# Mutating a nanobody against a winged helix-turn-helix regulator

The target is a winged helix-turn-helix transcriptional regulator from the Bacteroidota/Chlorobiota group.

Target sequence, possibly a single domain: MRIFAKTDVEMDNVELNAKKLEQLASRLKAIAHPVRIAIIEMLSNDSRLSVTEIYQLLDIEQAAASHHLNIMKNKGILESRREGKKIFYSLQNESLSEIIQCVNKCKD

Starting nanobody, numbered sequentially along the chain: QVQLVESGGGSVQAGGSLRLSCAASGNTDSLAAMGWFRQGPGKEREGVASILIVNSRTYYTDSVKGRFTISQDNAKNTIYLQMNSLKPEDTAMYFCAGAKKITLYMLDPSDYDYWGRGTQVTVSS

A model of the two together, with the target as the first chain:
């Protein structure tokens, strides 16, 4: 019976869960902007888009789109890949897109 | 400019099905989203279903979830609305609409730039 090892394992698990919750809170705070939510929606379903496609679909200035994309990349929401002269963005994973979809299903 | 032409409307009994089509022509590369809206007698136009052209992400108003399905065929510049388990409350003029940009609420008529003439759907009890 390993009863006394329980406290050390429980503290490690609590710290791991709290770290995950802090990361989630940071990512949710970073997407609390209409433009960033729209970027996630257009990149969902395994889509990749260039900066040009993104600012054209949103009908915003290139500098504004690049600003949002850089913030979202630095927060681990997006990833980017250079292909020739273009930079393409995609979701690092679908988790935030799934959260947004879940909220959209809730009738308020 | 974009022109939108709906088809597939008609009369059915409650519980029946209809499939609407909307063909887009003109400068269709400018379209970021398309959707279906409806207007019943004495009511305001409301969103039914919409789809993002770039990735087929879909949105539905609550009253049609599980019964209606929006889809697209990009090769034909056409969207469809499969309407199953129709109710008398679904009786309306159905309009196809197109938007030049993506917004947060793709079921809001004010966010759409191009509109079709509409096709009548009548569901009798």
């Amino acid at each position: 019976m390993r009863i006394f090892a329980k406290t050390d394992v429980e503290m490690d698990n609590v710290e791991l869960n709290a770290k995950k919750l802090e990361q989630l809170a940071s990512r949710l705070k970073a997407i609390a902007h209409p433009v960033r939510i729209a970027i996630i929606e257009m990149l969902s379903n395994d889509s990749r888009l260039s900066v040009t496609e993104i600012y054209q679909l949103l009908d915003i200035e290139q500098a504004a789109a690049s600003h949002h994309l850089n913030i979202m990349k630095n927060k681990g929401i997006l990833e980017s890949r250079r292909e020739g002269k273009k930079i393409f963005y995609s979701l690092q994973n679908e988790s935030l897109s799934e959260i947004i979809q879940c909220v959209n299903k809730c009738k308020d | 400019q974009v022109q939108l032409v709906e088809s597939g409307g008609g009369s059915v009994q409650a519980g029946g099905s209809l499939r609407l089509s909307c063909a887009a022509s003109g400068n269709t590369d400018s379209l970021a989203a398309m959707g279906w809206f409806r207007q019943g007698p004495g009511k305001e136009r409301e969103g039914v279903a919409s789809i993002l052209i770039v990735n087929s992400r879909t949105y539905y108003t609550d009253s049609v979830k599980g019964r209606f399905t929006i889809s697209q065929d990009n090769a034909k510049n056409t969207i469809y609305l499969q309407m199953n388990s129709l109710k008398p409350e679904d009786t309306a003029m159905y309009f196809c609409a197109g938007a030049k940009k993506i917004t947060l609420y793709m079921l809001d008529p004010s966010d759409y730039d191009y509109w079709g003439r509409g096709t009548q759907v009548t569901v009798s009890s």

Every structure and binding outcome here is computed rather than measured.

## The CDR2 and CDR3 loops

Can you tell whether S56G+K101R+M106S improves or worsens binding of the starting nanobody, our first working design?

Prediction: It worsens it greatly. In the working design, Lys101 in CDR3 rests against target Asp59, Ser56 in CDR2 only grazes target Asn45, and Met106 has no lasting contact. The mutant cannot be placed reliably on the target. Arginine keeps the positive charge, so the contacts offer no clear explanation. Glycine and serine may leave the loops less well supported.

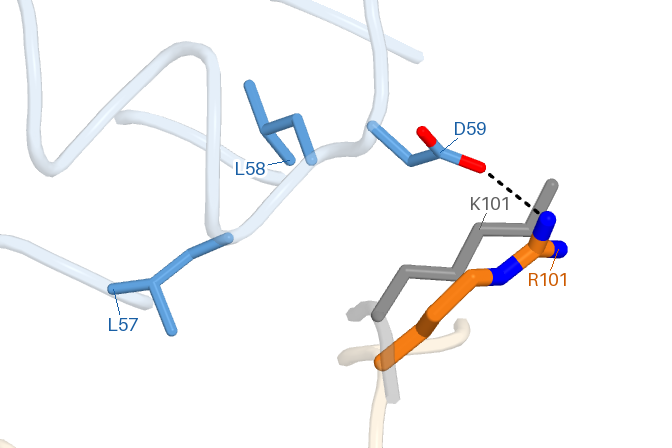
K101R beside target Leu57, Leu58 and Asp59, with the old side chain gray, the new one orange and target residues blue. Throughout, dashed lines are the polar contacts of just the one model drawn; some don't hold up in repeat predictions, and the text doesn't count them.

How would you characterise the effect of A32M+V54M+N55W on binding?

Prediction: Unfavourable; binding suffers. Binder Asn55 normally hydrogen-bonds to the backbone of target Glu41, Met42 and Ser44, to the Ser44 side chain and, through its own backbone, to target Asn45. The mutant sits differently, with Trp55 against target Ala38 and Met42. Met54 trades target Leu49 for Glu41, and Met32 in CDR1 reaches target Met42 and Asn45. The new packing apparently cannot replace the polar network, and the working design stands.

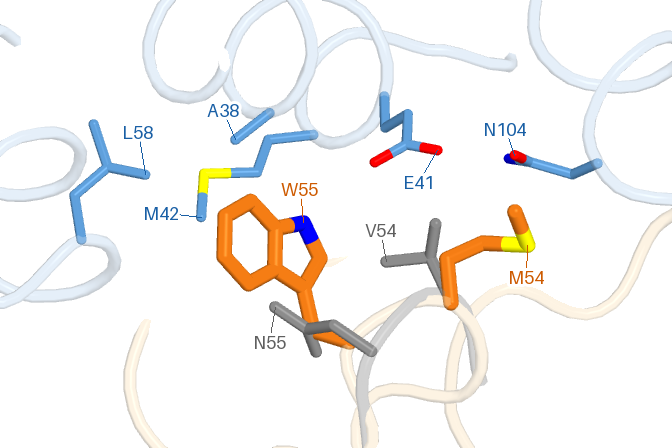
N55W and V54M near target Ala38, Glu41 and Met42, with the old binder laid onto the new pose.

Does N55D+I102F+L104D sacrifice binding strength?

Prediction: Yes, much of it, and no dependable pose emerges. Asp55 lacks the amide that lets asparagine donate hydrogen bonds to backbone carbonyls. Asp104 puts a charge where leucine meets hydrophobic target Ile37. Phe102 enlarges a side chain lying against target Met42 and Leu57. The aspartates look like poor chemical matches, but their effects cannot be separated from that of the ring.

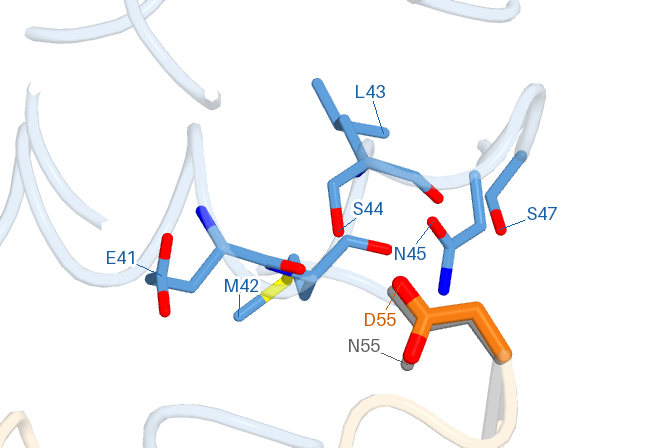
N55D laid onto the working design's pose, beside target Glu41, Met42, Ser44 and Asn45.

Does R57K+K101V+I102L improve or worsen binding?

Prediction: It worsens it sharply, leaving the binding mode unresolved. Binder Arg57 forms a salt bridge with target Glu41 and hydrogen-bonds to target Ser97 and Gln101. Lysine keeps the charge but probably cannot bridge so many partners. Val101 removes the positive charge beside target Asp59, and Leu102 reshapes the contact with target Met42 and Leu57. The working design is unchanged.

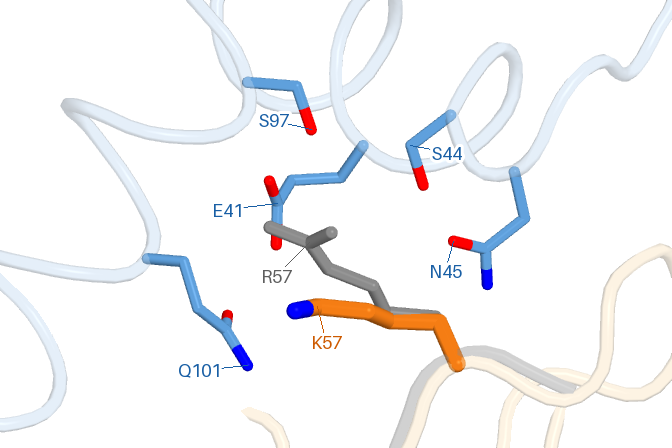
R57K laid onto the working design's pose, near target Glu41, Ser97 and Gln101.

## Around target Ile37, Leu49 and the Ser44 loop

What is the effect of I53R+V54G+L104P on binding?

Prediction: Strongly unfavourable. Binder Val54 covers target Leu49 and binder Leu104 covers target Ile37. Glycine has no side chain to offer, while proline shortens the reach and constrains the CDR3 backbone. Ile53 has no persistent target contact, though a charge there might disturb CDR2 itself. With no trustworthy pose for the mutant, these explanations remain inferences.

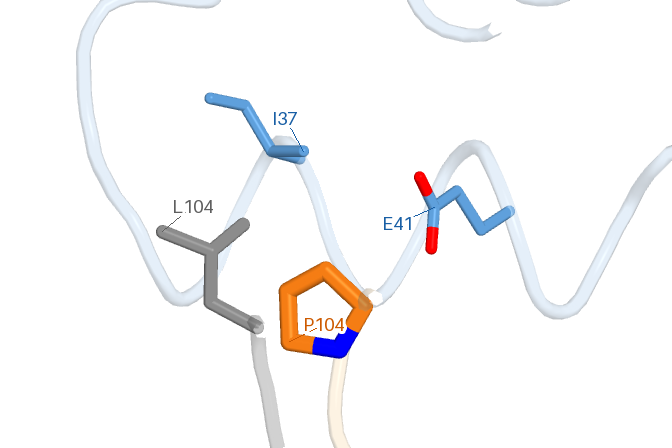
L104P beside target Ile37 and Glu41.

Does N55Q+K101N+I102F cost binding strength?

Prediction: Yes, a great deal, and the mutant's position is uncertain. Gln55 keeps the amide but carries it one carbon farther out, which may misalign it with the target backbone around Ser44. Asn101 gives up the charge near target Asp59, and Phe102 adds bulk at target Met42. Both mutants with Phe102 so far also replace Asn55, so neither judges the ring on its own.

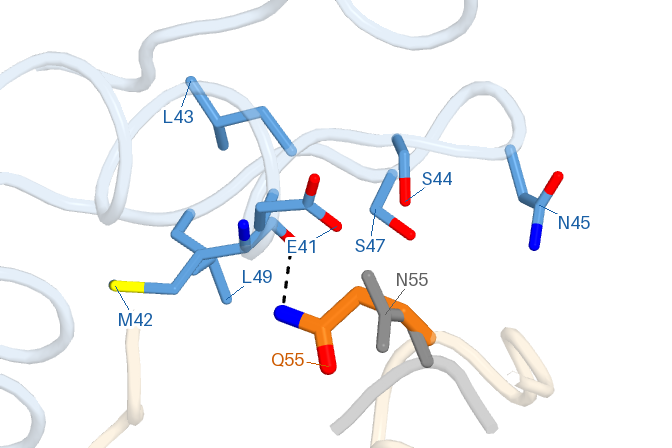
N55Q beside target Glu41, Met42, Ser44 and Asn45.

Can you tell whether I53R+V54R+M106G improves or worsens binding?

Prediction: It worsens it greatly, and no convincing complex forms. Of the replaced residues, only Val54 makes a steady contact, with target Leu49. Adjacent arginines could strain CDR2, and Gly106 could loosen CDR3, but the contacts do not settle the cause. The starting nanobody remains the working design.

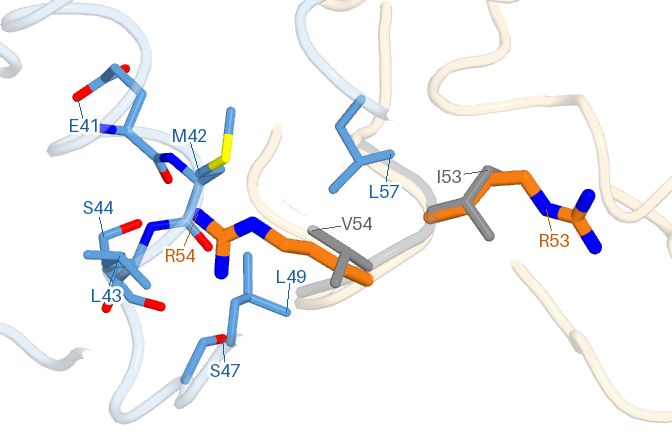
V54R and I53R laid onto the working design's pose, near target Met42, Leu49 and Leu57.

## The surface around target Met42 and Leu57

How would you characterise the effect of L52F+V54R+I102F?

Prediction: Strongly favourable; binding improves greatly. Binder Leu52 scarcely reaches the target, whereas Phe52 lies against target Met42 and Leu57. Phe102 spreads across target Ala38, Glu41 and Met42, keeping its backbone hydrogen bond to target Leu57. Arg54 exchanges the contact with target Leu49 for a salt bridge to target Glu53. Elsewhere, binder Arg57 loses its bond to the backbone of target Ser97.

The rings plausibly cover this largely hydrophobic helical surface better than the smaller side chains do, although no single mutation can take the credit. Phe102 and Arg54 both appear in earlier losing mutants, so a poor combination need not rule out its members. All three mutations enter the working design.

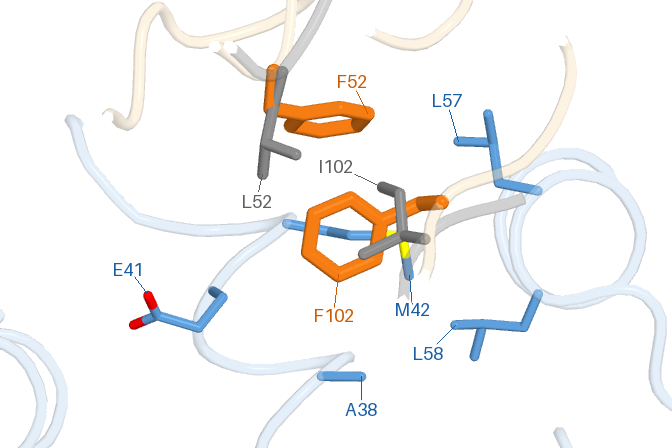
I102F and L52F beside target Ala38, Glu41, Met42 and Leu57.

Does F52Y+T58H+Y59R+L104Y sacrifice binding strength?

Prediction: Yes, heavily, with no reliable pose. Tyr52 brings a hydroxyl toward nonpolar target Met42 and Leu57. Arg59 replaces a tyrosine that both hydrogen-bonds to and leans on target Glu41. Tyr104 may crowd the spot where leucine now meets target Ile37, Ala38 and Glu41. Thr58 has no regular contact to lose. None of these mutations is kept.

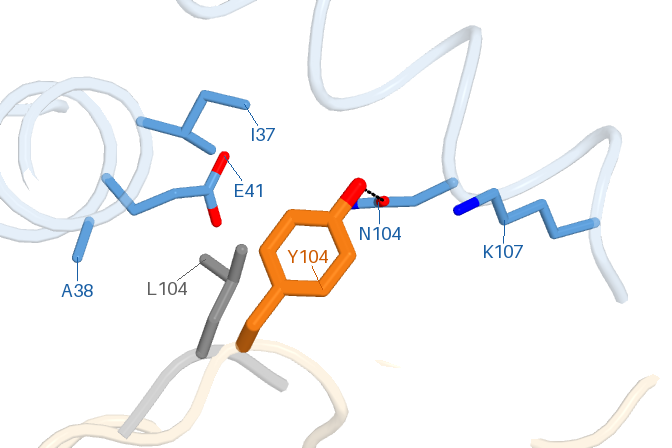
L104Y beside target Ile37, Ala38 and Glu41.

Does A33F+R54Y+K101R+D111E improve or worsen binding?

Prediction: It improves it. Tyr54 gives up the salt bridge to target Glu53 and settles against target Leu49 and Leu57, while Phe102 gains packing with that same Leu57. Arg101 preserves the salt bridge that lysine makes with target Asp59 in the working design. Phe33 and Glu111 make no steady target contact, and framework Lys65 loses a hydrogen bond to the backbone of target Asn104.

Wider hydrophobic coverage is a likely reason for the gain, though the other mutations may contribute. All four are carried into the working design.

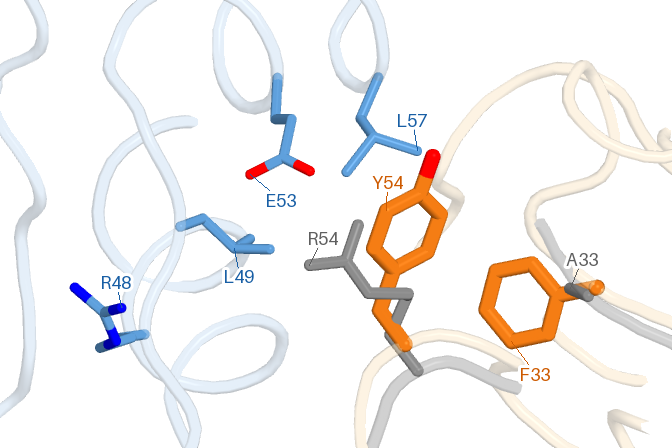
R54Y and A33F, with target Arg48, Leu49, Glu53 and Leu57.

What is the effect of A32V+F52Y+F102I on binding?

Prediction: Strongly unfavourable, and the mutant's placement is in doubt. Ile102 removes a ring spanning target Ala38, Glu41, Met42 and Leu57. Tyr52 again adds a polar group at a hydrophobic contact, and Val32 enlarges a residue that only brushes target Leu57. Both mutants with Tyr52 fare badly, which suggests, without isolating the cause, that the hydroxyl is unwelcome.

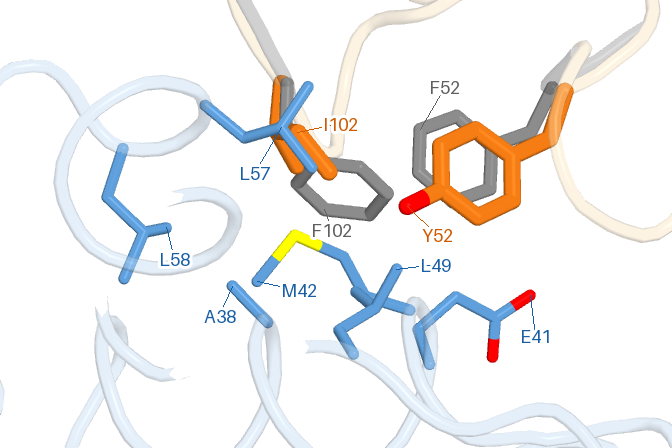
F102I and F52Y laid onto the working design's pose, near target Ala38, Met42 and Leu57.

Does F52L+Y54V+F102I give up binding strength?

Prediction: Yes, a large amount. These mutations restore the starting residues at all three positions. Leu52 touches target Glu41 instead of Met42 and Leu57, Val54 holds only target Leu49, and Ile102 loses target Ala38 and Glu41. Added contacts from binder Arg57 and Lys65 do not compensate. Because Phe33, Arg101 and Glu111 are still present, this comparison supports the value of the three aromatic residues as a group. The working design keeps them.

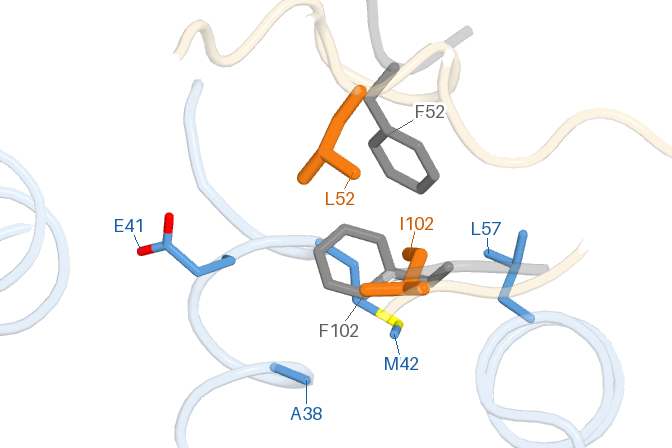
F102I and F52L beside target Ala38, Glu41, Met42 and Leu57.

## Target Glu41 and the edges of the site

Can you tell whether F52H+N55L+R57E improves or worsens binding?

Prediction: It worsens it greatly, and no clear binding mode remains. The Leu55 side chain cannot hydrogen-bond to the target's Ser44 loop. Glu57 puts a negative charge where arginine pairs with target Glu41, probably turning attraction into repulsion. His52 offers a smaller, more polar ring to target Met42 and Leu57. Any of these could contribute.

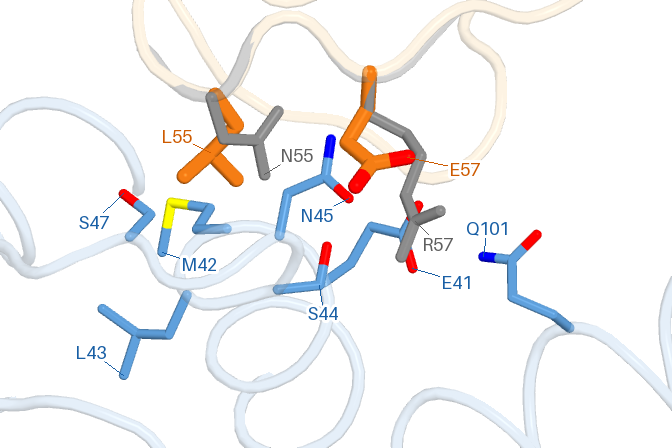
N55L and R57E laid onto the working design's pose, near target Glu41, Ser44, Asn45 and Gln101.

How would you characterise the effect of R57N+Y59Q+F102Y?

Prediction: Unfavourable; binding suffers. Asn57 hydrogen-bonds to target Ser44, Asn45 and the Glu41 backbone, but the salt bridge is gone. Gln59 loses tyrosine's hold on target Glu41. Tyr102 keeps most of the ring's contacts, trading target Glu41 for Leu58, while binder Leu104 leaves target Ile37 and Ala38. All three mutations loosen the grip on the Glu41 side chain, a plausible reason for the decline. The working design stands.

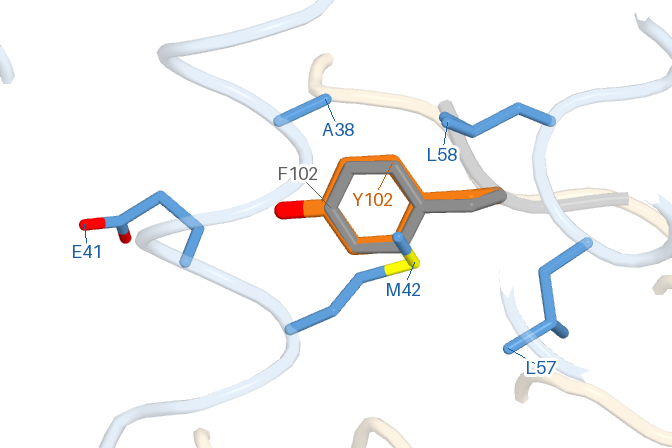
F102Y beside target Ala38, Glu41, Met42, Leu57 and Leu58.

Does F52L+R101N+L104W sacrifice binding strength?

Prediction: Yes, severely, and the complex cannot be modelled with confidence. Leu52 withdraws the ring from target Met42 and Leu57, and Asn101 cannot form a salt bridge with target Asp59. Trp104 may be too bulky for leucine's place against target Ile37 and Ala38. None is adopted.

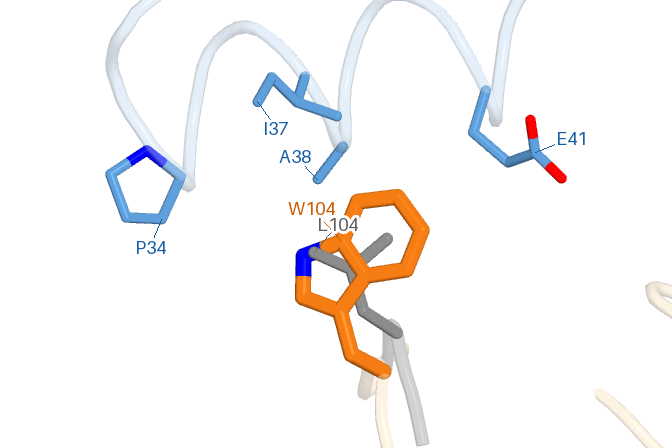
L104W beside target Pro34, Ile37, Ala38 and Glu41.

Does I53R+Y54R+S56G+E111D improve or worsen binding?

Prediction: It worsens it greatly. Arg54 touches target Leu49 and recovers the salt bridge to target Glu53, but loses target Leu57. Binder Tyr59 stops packing against target Glu41, while Lys65 regains its bond to target Asn104. Arg53 and Asp111 make no steady contact, and Gly56 only skims target Asn45.

These shifts hardly explain so large a drop, especially as Arg54 and Asp111 both belong to an earlier working design. Arg53 or Gly56 may unsettle CDR2, since every mutant carrying either fares badly. The working design is retained.

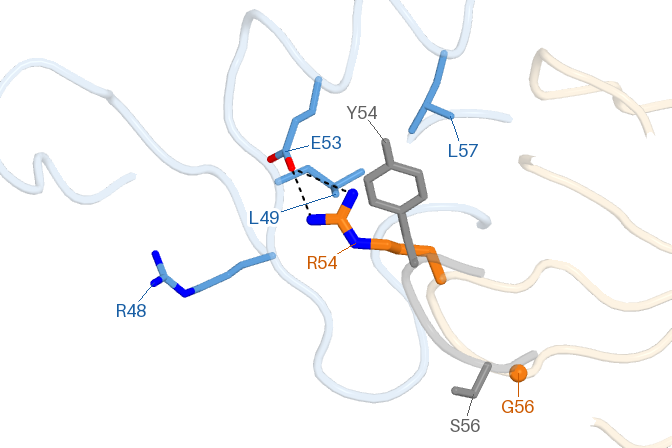
Y54R and S56G, with target Arg48, Leu49, Glu53 and Leu57.

## What the target wants from a binder

The best design overall is the working design, carrying A33F+L52F+V54Y+K101R+I102F+D111E. It is predicted to bind far better than the starting nanobody, through a confidently modelled interface.

Final sequence: QVQLVESGGGSVQAGGSLRLSCAASGNTDSLAFMGWFRQGPGKEREGVASIFIYNSRTYYTDSVKGRFTISQDNAKNTIYLQMNSLKPEDTAMYFCAGAKRFTLYMLDPSEYDYWGRGTQVTVSS

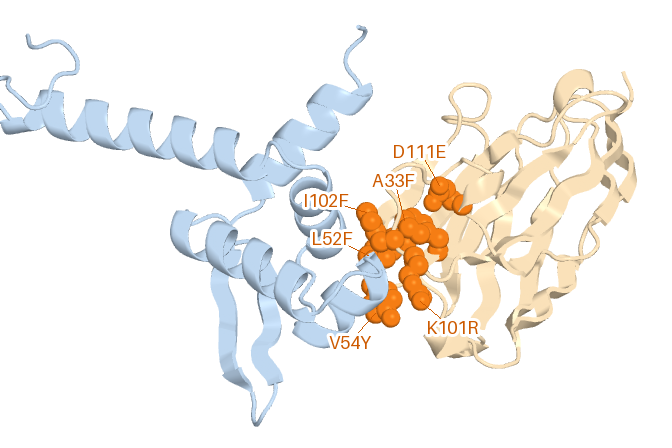
The final complex, with the target pale blue, the binder pale orange and side chains that differ from the start as orange spheres.

The predictions favour aromatic coverage of the hydrophobic surface formed by target Ala38, Met42, Leu49 and Leu57. Binder Phe52, Tyr54 and Phe102 provide it, with the backbone at position 102 hydrogen-bonded to target Leu57. A moderately sized hydrophobic residue, Leu104, suits target Ile37 and Ala38.

Around that surface, they favour well-matched polar groups. Binder Asn55 fits the target backbone near Ser44, Arg57 and Tyr59 hold target Glu41, and arginine or lysine at binder position 101 pairs with target Asp59.

They argue against replacing Asn55 or Arg57, even conservatively, and against shrinking the aromatic residues. Polar rings at binder position 52, arginine at 53, glycine at 56, and charged, bulky or proline residues at 104 also appear only in losing mutants. Since every mutant combines several mutations, these cautions rest on recurring patterns rather than on tests of single residues.